Side-chain swaps in a nanobody directed at CheW

The target was the chemotaxis protein CheW from Methanomicrobiales, or possibly one domain of it. The site comprised its N-terminus, a short helix with the strand that follows, and nearby strands. All structures and outcomes were computed, with each effect inferred by comparing predicted interfaces, and none was measured.

Target sequence: MHDVVEFALGKENYALDIEYAREIVEMMPITPIPRAPHYLKGIINLRGEITNILDINQMLGISASTEFGGKKIIILSPEACGGENIGIIVDDVYSVIQIHEADIEHLGDSITELSGYIKGILQVSGRGLTEKKDEKNLLIWIDIYRLLSDLLGE

Starting nanobody: QVKLQESGGGLVQPGESLTLSCAVSVRDFSKLLMGWYRQAPGKQREMVASITPSGRPRYLDSVKGRFTVSRDNTKNTVKLQMNSLKPEDTAIYYCNAREFRDGTLSEYWGQGTQVTVSS

Predicted structure:
Amino acid sequence: MHDVVEFALGKENYALDIEYAREIVEMMPITPIPRAPHYLKGIINLRGEITNILDINQMLGISASTEFGGKKIIILSPEACGGENIGIIVDDVYSVIQIHEADIEHLGDSITELSGYIKGILQVSGRGLTEKKDEKNLLIWIDIYRLLSDLLGE
Amino acid sequence: QVKLQESGGGLVQPGESLTLSCAVSVRDFSKLLMGWYRQAPGKQREMVASITPSGRPRYLDSVKGRFTVSRDNTKNTVKLQMNSLKPEDTAIYYCNAREFRDGTLSEYWGQGTQVTVSS
Repeated sequence: MHDVVEFALGKENYALDIEYAREIVEMMPITPIPRAPHYLKGIINLRGEITNILDINQMLGISASTEFGGKKIIILSPEACGGENIGIIVDDVYSVIQIHEADIEHLGDSITELSGYIKGILQVSGRGLTEKKDEKNLLIWIDIYRLLSDLLGE
Repeated sequence: QVKLQESGGGLVQPGESLTLSCAVSVRDFSKLLMGWYRQAPGKQREMVASITPSGRPRYLDSVKGRFTVSRDNTKNTVKLQMNSLKPEDTAIYYCNAREFRDGTLSEYWGQGTQVTVSS
């Protein structure tokens, strides 16, 4: 049994383990940092804590967020990112859901070799207005720790 | 709002045990991510143990096998059983909760309870 945060990024739905999320807040103005890497959108001051705000789209092979995406910031647990204050921009966050082991599709060797950031595919019961009982949506289950380690060069 | 109240701290000898308890006031306790953090003087606050809504525990490496986190969804409580206590475990221990509501996740803290293991 796994508890995951379901969120949108680009055209797909993703999940990360709830243990790696400290807070999820509405988008707010981000202060840019001069000469920062492309993935570092800038910083915010969250209740006196300076937090680095990252855009992970390129690491996942996703086109840049649209002007009307990026509604939420997921503030990561310090345990996920070596004690640093890090947030990621996502298009939206829908729910926290429980995933049974039987609903996890593990990727084959060739797909796993293409991306080390994907833990598997989660099959969840329907979303949206016209969902059917036997229809399942797919979530791309990401390894946020591995993704951040590679993004930040650790 | 989520309100947290710790209890069970105190002064003990090395090798002894303590049980910390956190009483949680919230509409739906079963959906909270609960945790125990500690902060020793001059050190940063660190996660000691967490327990997910589904009951999956996680521990700081230095306490694995000695500490056990548990939750009782009928009594809205989280407990930290601390066995084989060492002087290095001396700290203020804080209960932590994370609540998902309306597309956001909020973090809440208790006031802390002192645990002192004599050296």

Residues were numbered sequentially along each chain, without an antibody numbering scheme. In the starting model, the binder's CDR2 met target Met1, His2, Asp3 and Glu19, and its CDR1 touched target Ile18. CDR3 lay along target Ala21 to Ile24 and Val93 to Val96. Every swap was made in the binder, and each candidate was compared with the best design so far, called the working design.

Candidate 1. Proline 53 to valine with glycine 103 to isoleucine: predicted binding deteriorated sharply. Binder Pro53 had rested against target Asp3, while Gly103 had only grazed target Ile24, Lys72 and Val93. The variant could not be placed reliably on the target. Both swaps may have altered loop shape, since proline restrains the backbone and glycine permits unusual turns.

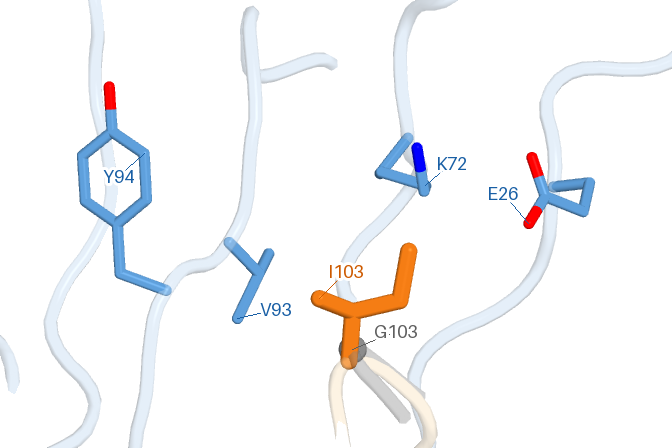
Glycine 103 to isoleucine near target Glu26, Lys72, Val93 and Tyr94, with the old side chain gray, the new one orange and target residues blue. The close-ups each come from a single predicted structure, whose polar contacts are dashed; only those that persist from model to model count as bonds in the text.

Candidate 2. When proline 53 to lysine and phenylalanine 100 to isoleucine were introduced, the computed verdict was severe impairment. Binder Phe100 had covered target Ile24 and Val93 to Val96, a largely hydrophobic patch that isoleucine might fill less well. Lysine could in principle have paired with target Asp3, but no dependable complex emerged to show this.

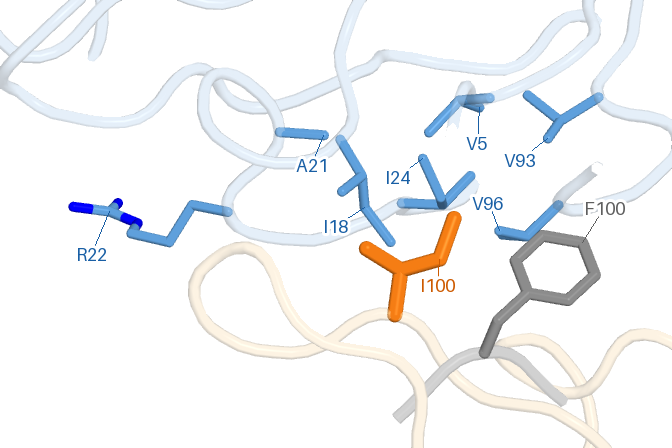
Phenylalanine 100 to isoleucine, with target Ile18, Ile24, Val93 and Val96 among the surrounding residues.

Candidate 3. Engineered into the working design, serine 54 to threonine and glycine 103 to phenylalanine greatly loosened predicted binding. Binder Ser54 had touched target Met1 and hydrogen-bonded to Asp3 through both backbone and side chain. Threonine retained a hydroxyl, but the variant's placement was too uncertain to tell whether its extra methyl or the new ring at 103 was at fault.

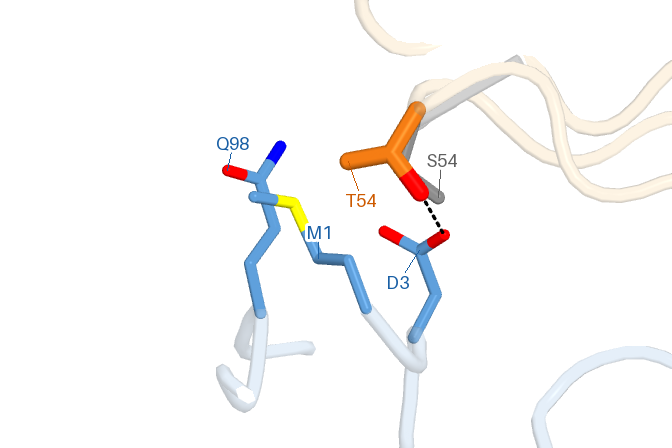
Serine 54 to threonine beside target Met1, Asp3 and Gln98.

Candidate 4. After serine 54 to glycine and arginine 98 to lysine, modelled binding fell steeply. Binder Arg98 had lain against target Arg22 and hydrogen-bonded to Ser77 and the Ala21 backbone. Lysine offers fewer hydrogen-bond donors, and glycine lacks the hydroxyl that had engaged target Asp3. Either loss could have mattered, as no trustworthy arrangement was found.

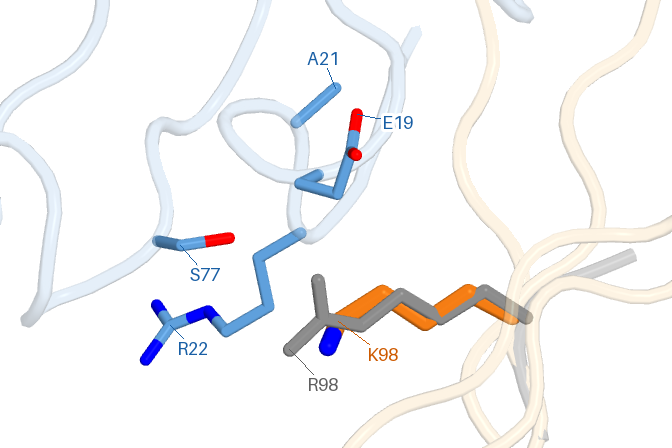
Arginine 98 to lysine, overlaid on the earlier pose, near target Glu19, Ala21, Arg22 and Ser77.

Candidate 5. The variant carrying arginine 56 to threonine and glycine 103 to tyrosine was predicted to associate more readily than the working design. Binder position 56 exchanged a hydrogen bond to target His2 for one to the Met1 backbone. Tyr103 settled against target Tyr94, covering surface that glycine had not reached, and binder Arg98 gained a hydrogen bond to the target's Glu19 backbone. The contributions could not be separated, and both swaps were carried forward.

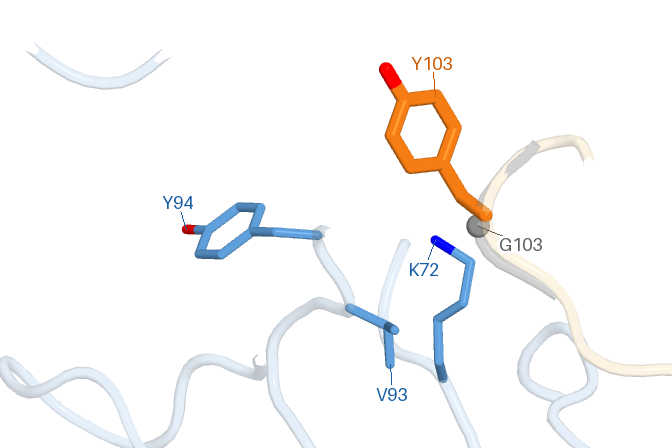
Glycine 103 to tyrosine beside target Lys72, Val93 and Tyr94.

Candidate 6. The main effect of arginine 58 to lysine with threonine 104 to leucine was a stronger predicted interaction. In the working design, both positions had made only glancing contact. Binder Lys58 now formed a salt bridge with target Glu19, and Leu104 nestled against target Ile24, Val25, Glu26 and Lys72, plausibly burying nonpolar parts of those residues. Although binder Arg98 lost its hydrogen bond to target Ser77, this became the working design.

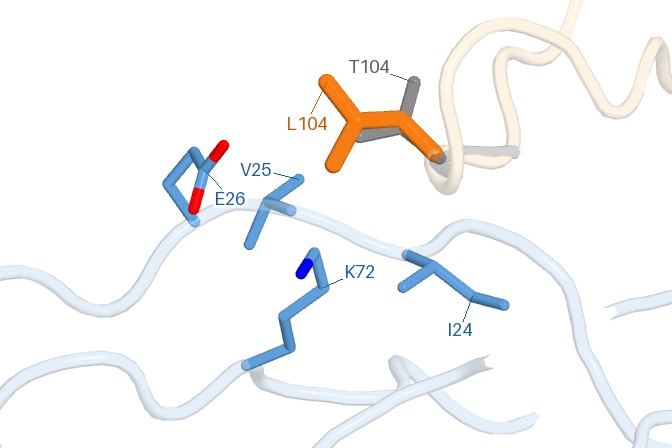
Threonine 104 to leucine among target Ile24, Val25, Glu26 and Lys72.

Candidate 7. Proline 53 to histidine with threonine 56 to tryptophan: computed binding worsened greatly. Binder Trp56 lay against target Met1, which threonine had only brushed in the working design, but His53 scarcely reached target Asp3. Binder Ser54 lost its Met1 contact and its backbone hydrogen bond to Asp3, and Thr52 left target Glu19. The larger residues probably displaced CDR2, and a new salt bridge from binder Glu107 to target Arg22 did not compensate.

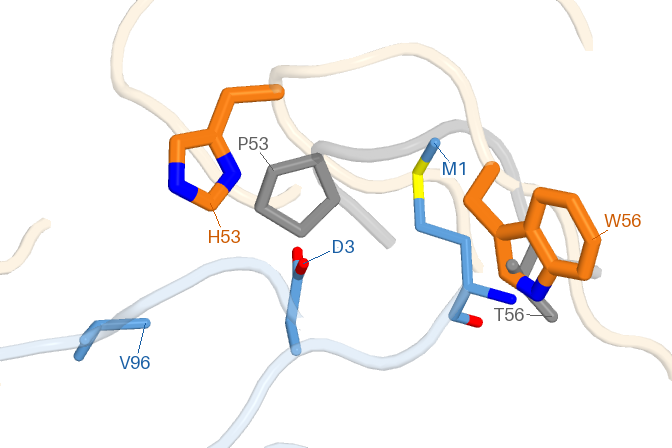
Proline 53 to histidine and threonine 56 to tryptophan near target Met1, Asp3 and Val96.

Candidate 8. With leucine 33 to phenylalanine and phenylalanine 100 to tyrosine introduced, the prediction was a large impairment. Binder Leu33 had touched target Ile18, and Phe100 had occupied the patch around target Ile24 and Val96. Both replacements added bulk, and tyrosine added a hydroxyl that could be costly to bury. These explanations remained tentative because the variant had no well-defined position on the target.

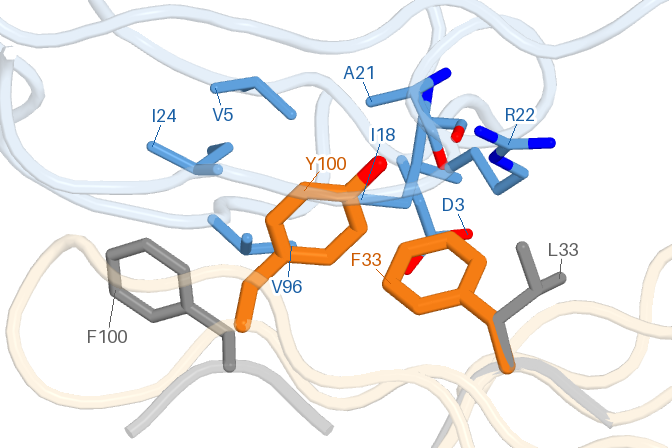
Phenylalanine 100 to tyrosine and leucine 33 to phenylalanine, overlaid on the earlier pose, near target Ile18, Ile24 and Val96.

Candidate 9. Built into the working design, phenylalanine 100 to serine and tyrosine 103 to leucine were predicted to loosen binding substantially. They removed the binder rings that had met the target's Val93 to Val96 stretch, including Tyr94. Serine was presumably too small and polar to cover that surface, although no credible complex was obtained to confirm it.

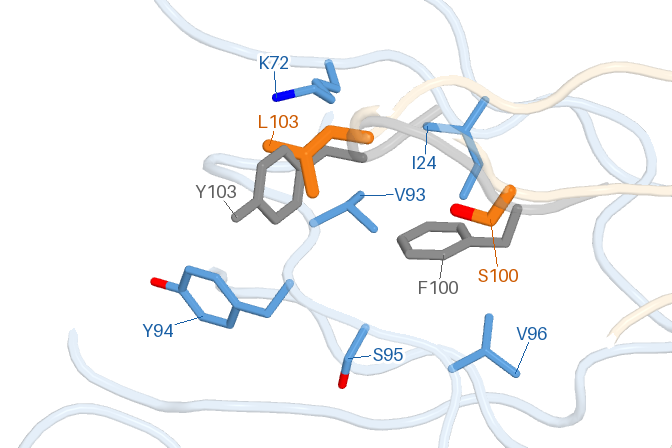
Phenylalanine 100 to serine and tyrosine 103 to leucine, overlaid on the earlier pose, near target Ile24 and Val93 to Val96.

Candidate 10. After lysine 58 to arginine and tyrosine 103 to glutamine, predicted binding improved. The restored binder Arg58 still touched target Glu19, but without the salt bridge. Gln103 traded contact with target Tyr94 for a hydrogen bond to the Val93 backbone, suggesting that an amide suited this strand. Both swaps were kept, so neither that salt bridge nor a ring at 103 appeared essential.

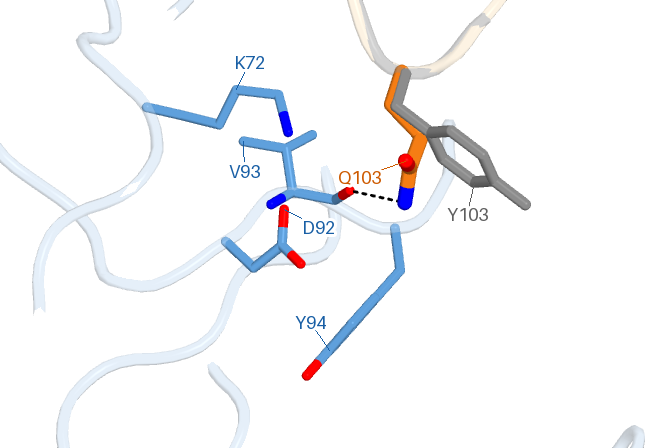
Tyrosine 103 to glutamine beside target Lys72, Asp92, Val93 and Tyr94.

Candidate 11. The variant with serine 54 to isoleucine and glutamate 107 to arginine was expected to associate far less readily. Binder Ile54 touched target Met1, Asp3 and Gln98 but lost the hydrogen bonding to Asp3. Arg107 gained a salt bridge with target Glu23, yet approached the like charges of target Arg22 and Arg47. Binder Leu105 also lost contact with target Ile18 and Arg22, and Thr52 with Glu19, suggesting that both loops had been disturbed.

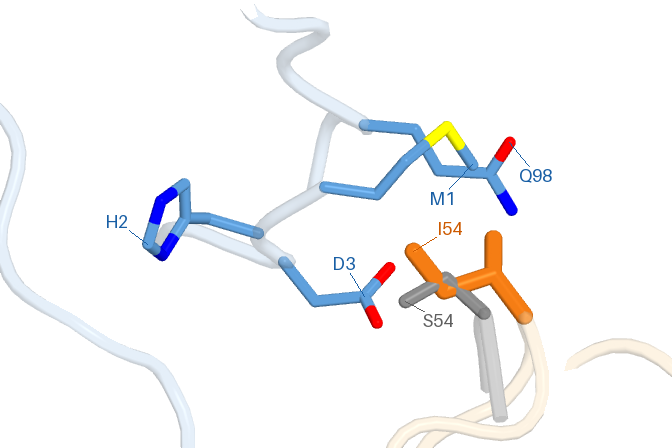
Serine 54 to isoleucine beside target Met1, His2, Asp3 and Gln98.

Candidate 12. The notable effect of leucine 33 to asparagine with glutamine 103 to isoleucine was a much weaker modelled interaction. Asparagine made the binder's partner for target Ile18 polar, while isoleucine removed the amide that had bonded to the target's Val93 backbone. Either mismatch was plausible, but the variant's position on the target remained unresolved.

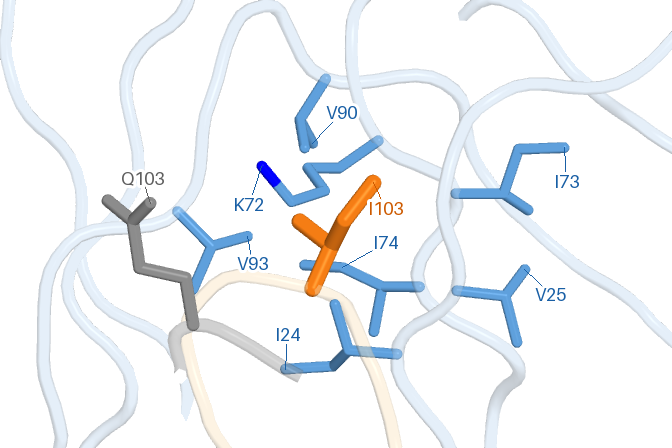
Glutamine 103 to isoleucine, overlaid on the earlier pose, near target Ile24, Lys72, Ile74 and Val93.

Candidate 13. Serine 54 to valine with arginine 58 to serine: predicted binding declined markedly. Binder Val54 kept the backbone hydrogen bond to target Asp3 but could not supply the side-chain one. Ser58, apparently too short to reach target Glu19, made no lasting contact. CDR2 thus lost interactions with both acidic residues.

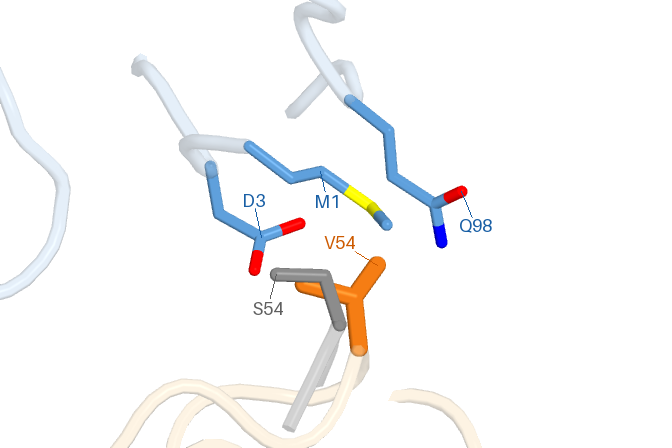
Serine 54 to valine beside target Met1, Asp3 and Gln98.

Candidate 14. When proline 53 to glycine and arginine 58 to glutamine were introduced, the computed result was a major impairment. Binder Gln58 stayed against target Glu19 and gained a hydrogen bond to it, whereas Gly53 retained only faint contact with target Asp3. The loss of proline's rigidity, or of a positive charge near Glu19, may have outweighed the new bond.

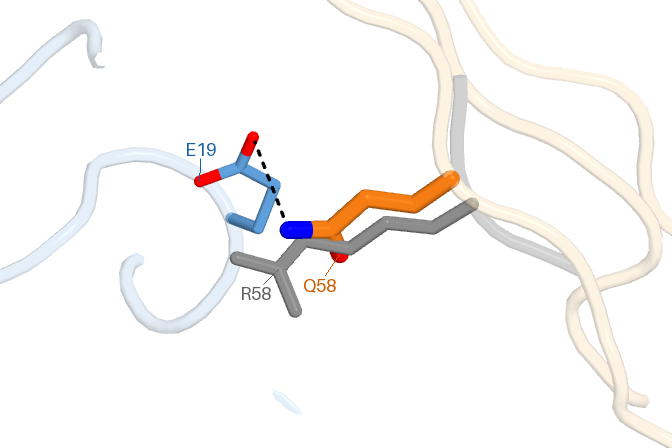
Arginine 58 to glutamine beside target Glu19.

Candidate 15. Placed in the working design, leucine 33 to valine and leucine 105 to tyrosine greatly loosened predicted binding. Binder Val33 still touched target Ile18. Tyr105 kept leucine's contacts with target Ile18 and Ala21 to Ile24, including the backbone-to-backbone hydrogen bond with Ile24. Only binder Thr52's contact with target Glu19 disappeared, so the contacts did not explain the size of the decline.

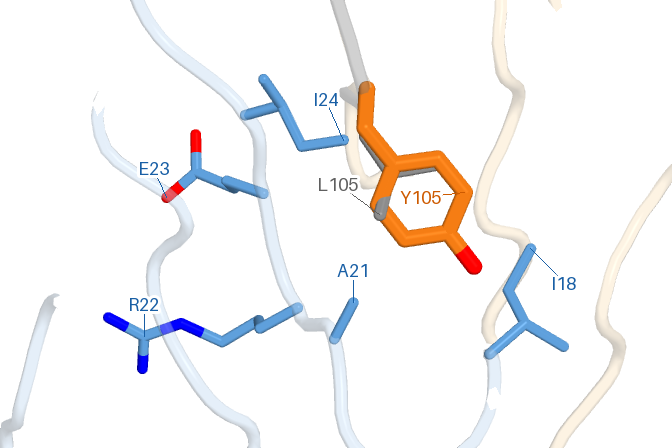
Leucine 105 to tyrosine against target Ile18 and Ala21 to Ile24.

Candidate 16. After leucine 33 to valine and serine 54 to asparagine, modelled binding deteriorated, though less severely than for candidate 15. Binder Val33 again met target Ile18. Asn54 preserved the hydrogen bonding to target Asp3 and added a bond to the Met1 backbone, while losing contact with Gln98. These contacts offered no clear cause, and the swaps were not kept.

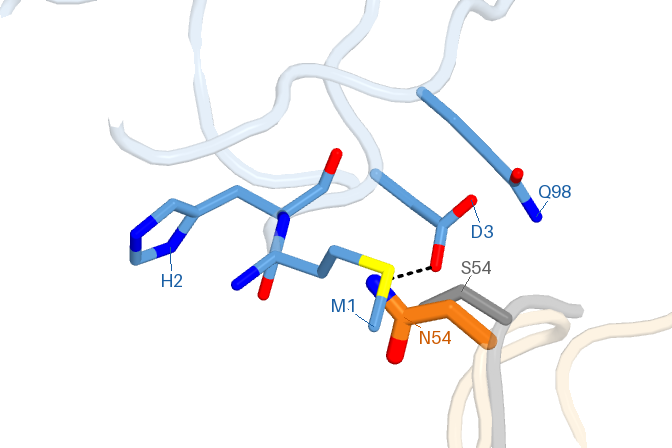
Serine 54 to asparagine beside target Met1, His2, Asp3 and Gln98.

The best design overall was candidate 10, which had a confidently modelled interface and was predicted to bind far better than the start. Its net swaps were arginine 56 to threonine, glycine 103 to glutamine and threonine 104 to leucine.

Final nanobody: QVKLQESGGGLVQPGESLTLSCAVSVRDFSKLLMGWYRQAPGKQREMVASITPSGTPRYLDSVKGRFTVSRDNTKNTVKLQMNSLKPEDTAIYYCNAREFRDQLLSEYWGQGTQVTVSS

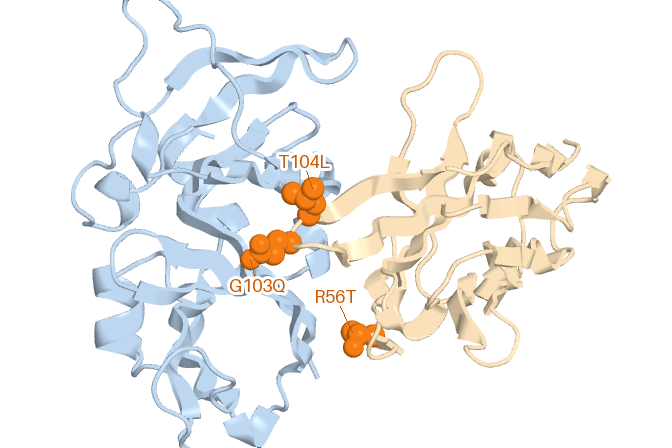
The whole final complex, with the target pale blue, the binder pale orange and side chains that differ from the start as orange spheres.

Because the swaps came in pairs, preferences at single positions remained inferences. In CDR2, the predictions favored small hydroxyl-bearing residues at 52 and 54 for target Asp3, with proline between them. They also favored threonine at 56 by the target's Met1 backbone and a long basic residue at 58 by Glu19. The nonpolar contacts came from binder Leu33 against target Ile18, Phe100 over Ile24, Val93 and Val96, and Leu104 and Leu105 along the Ile24 strand. Around these, the preferred design kept binder Arg98 bonded to target Ala21 and Ser77, and Glu107 beside target Arg22. Position 103 did best with a polar-tipped side chain, glutamine or tyrosine, facing target Val93 and Tyr94.

The predictions argued against replacing binder Leu33, Pro53, Ser54 or Phe100, even conservatively. They also disfavored candidates with bulky additions to CDR2, a purely hydrophobic side chain at 103, or a positive charge at 107 near the target's arginines.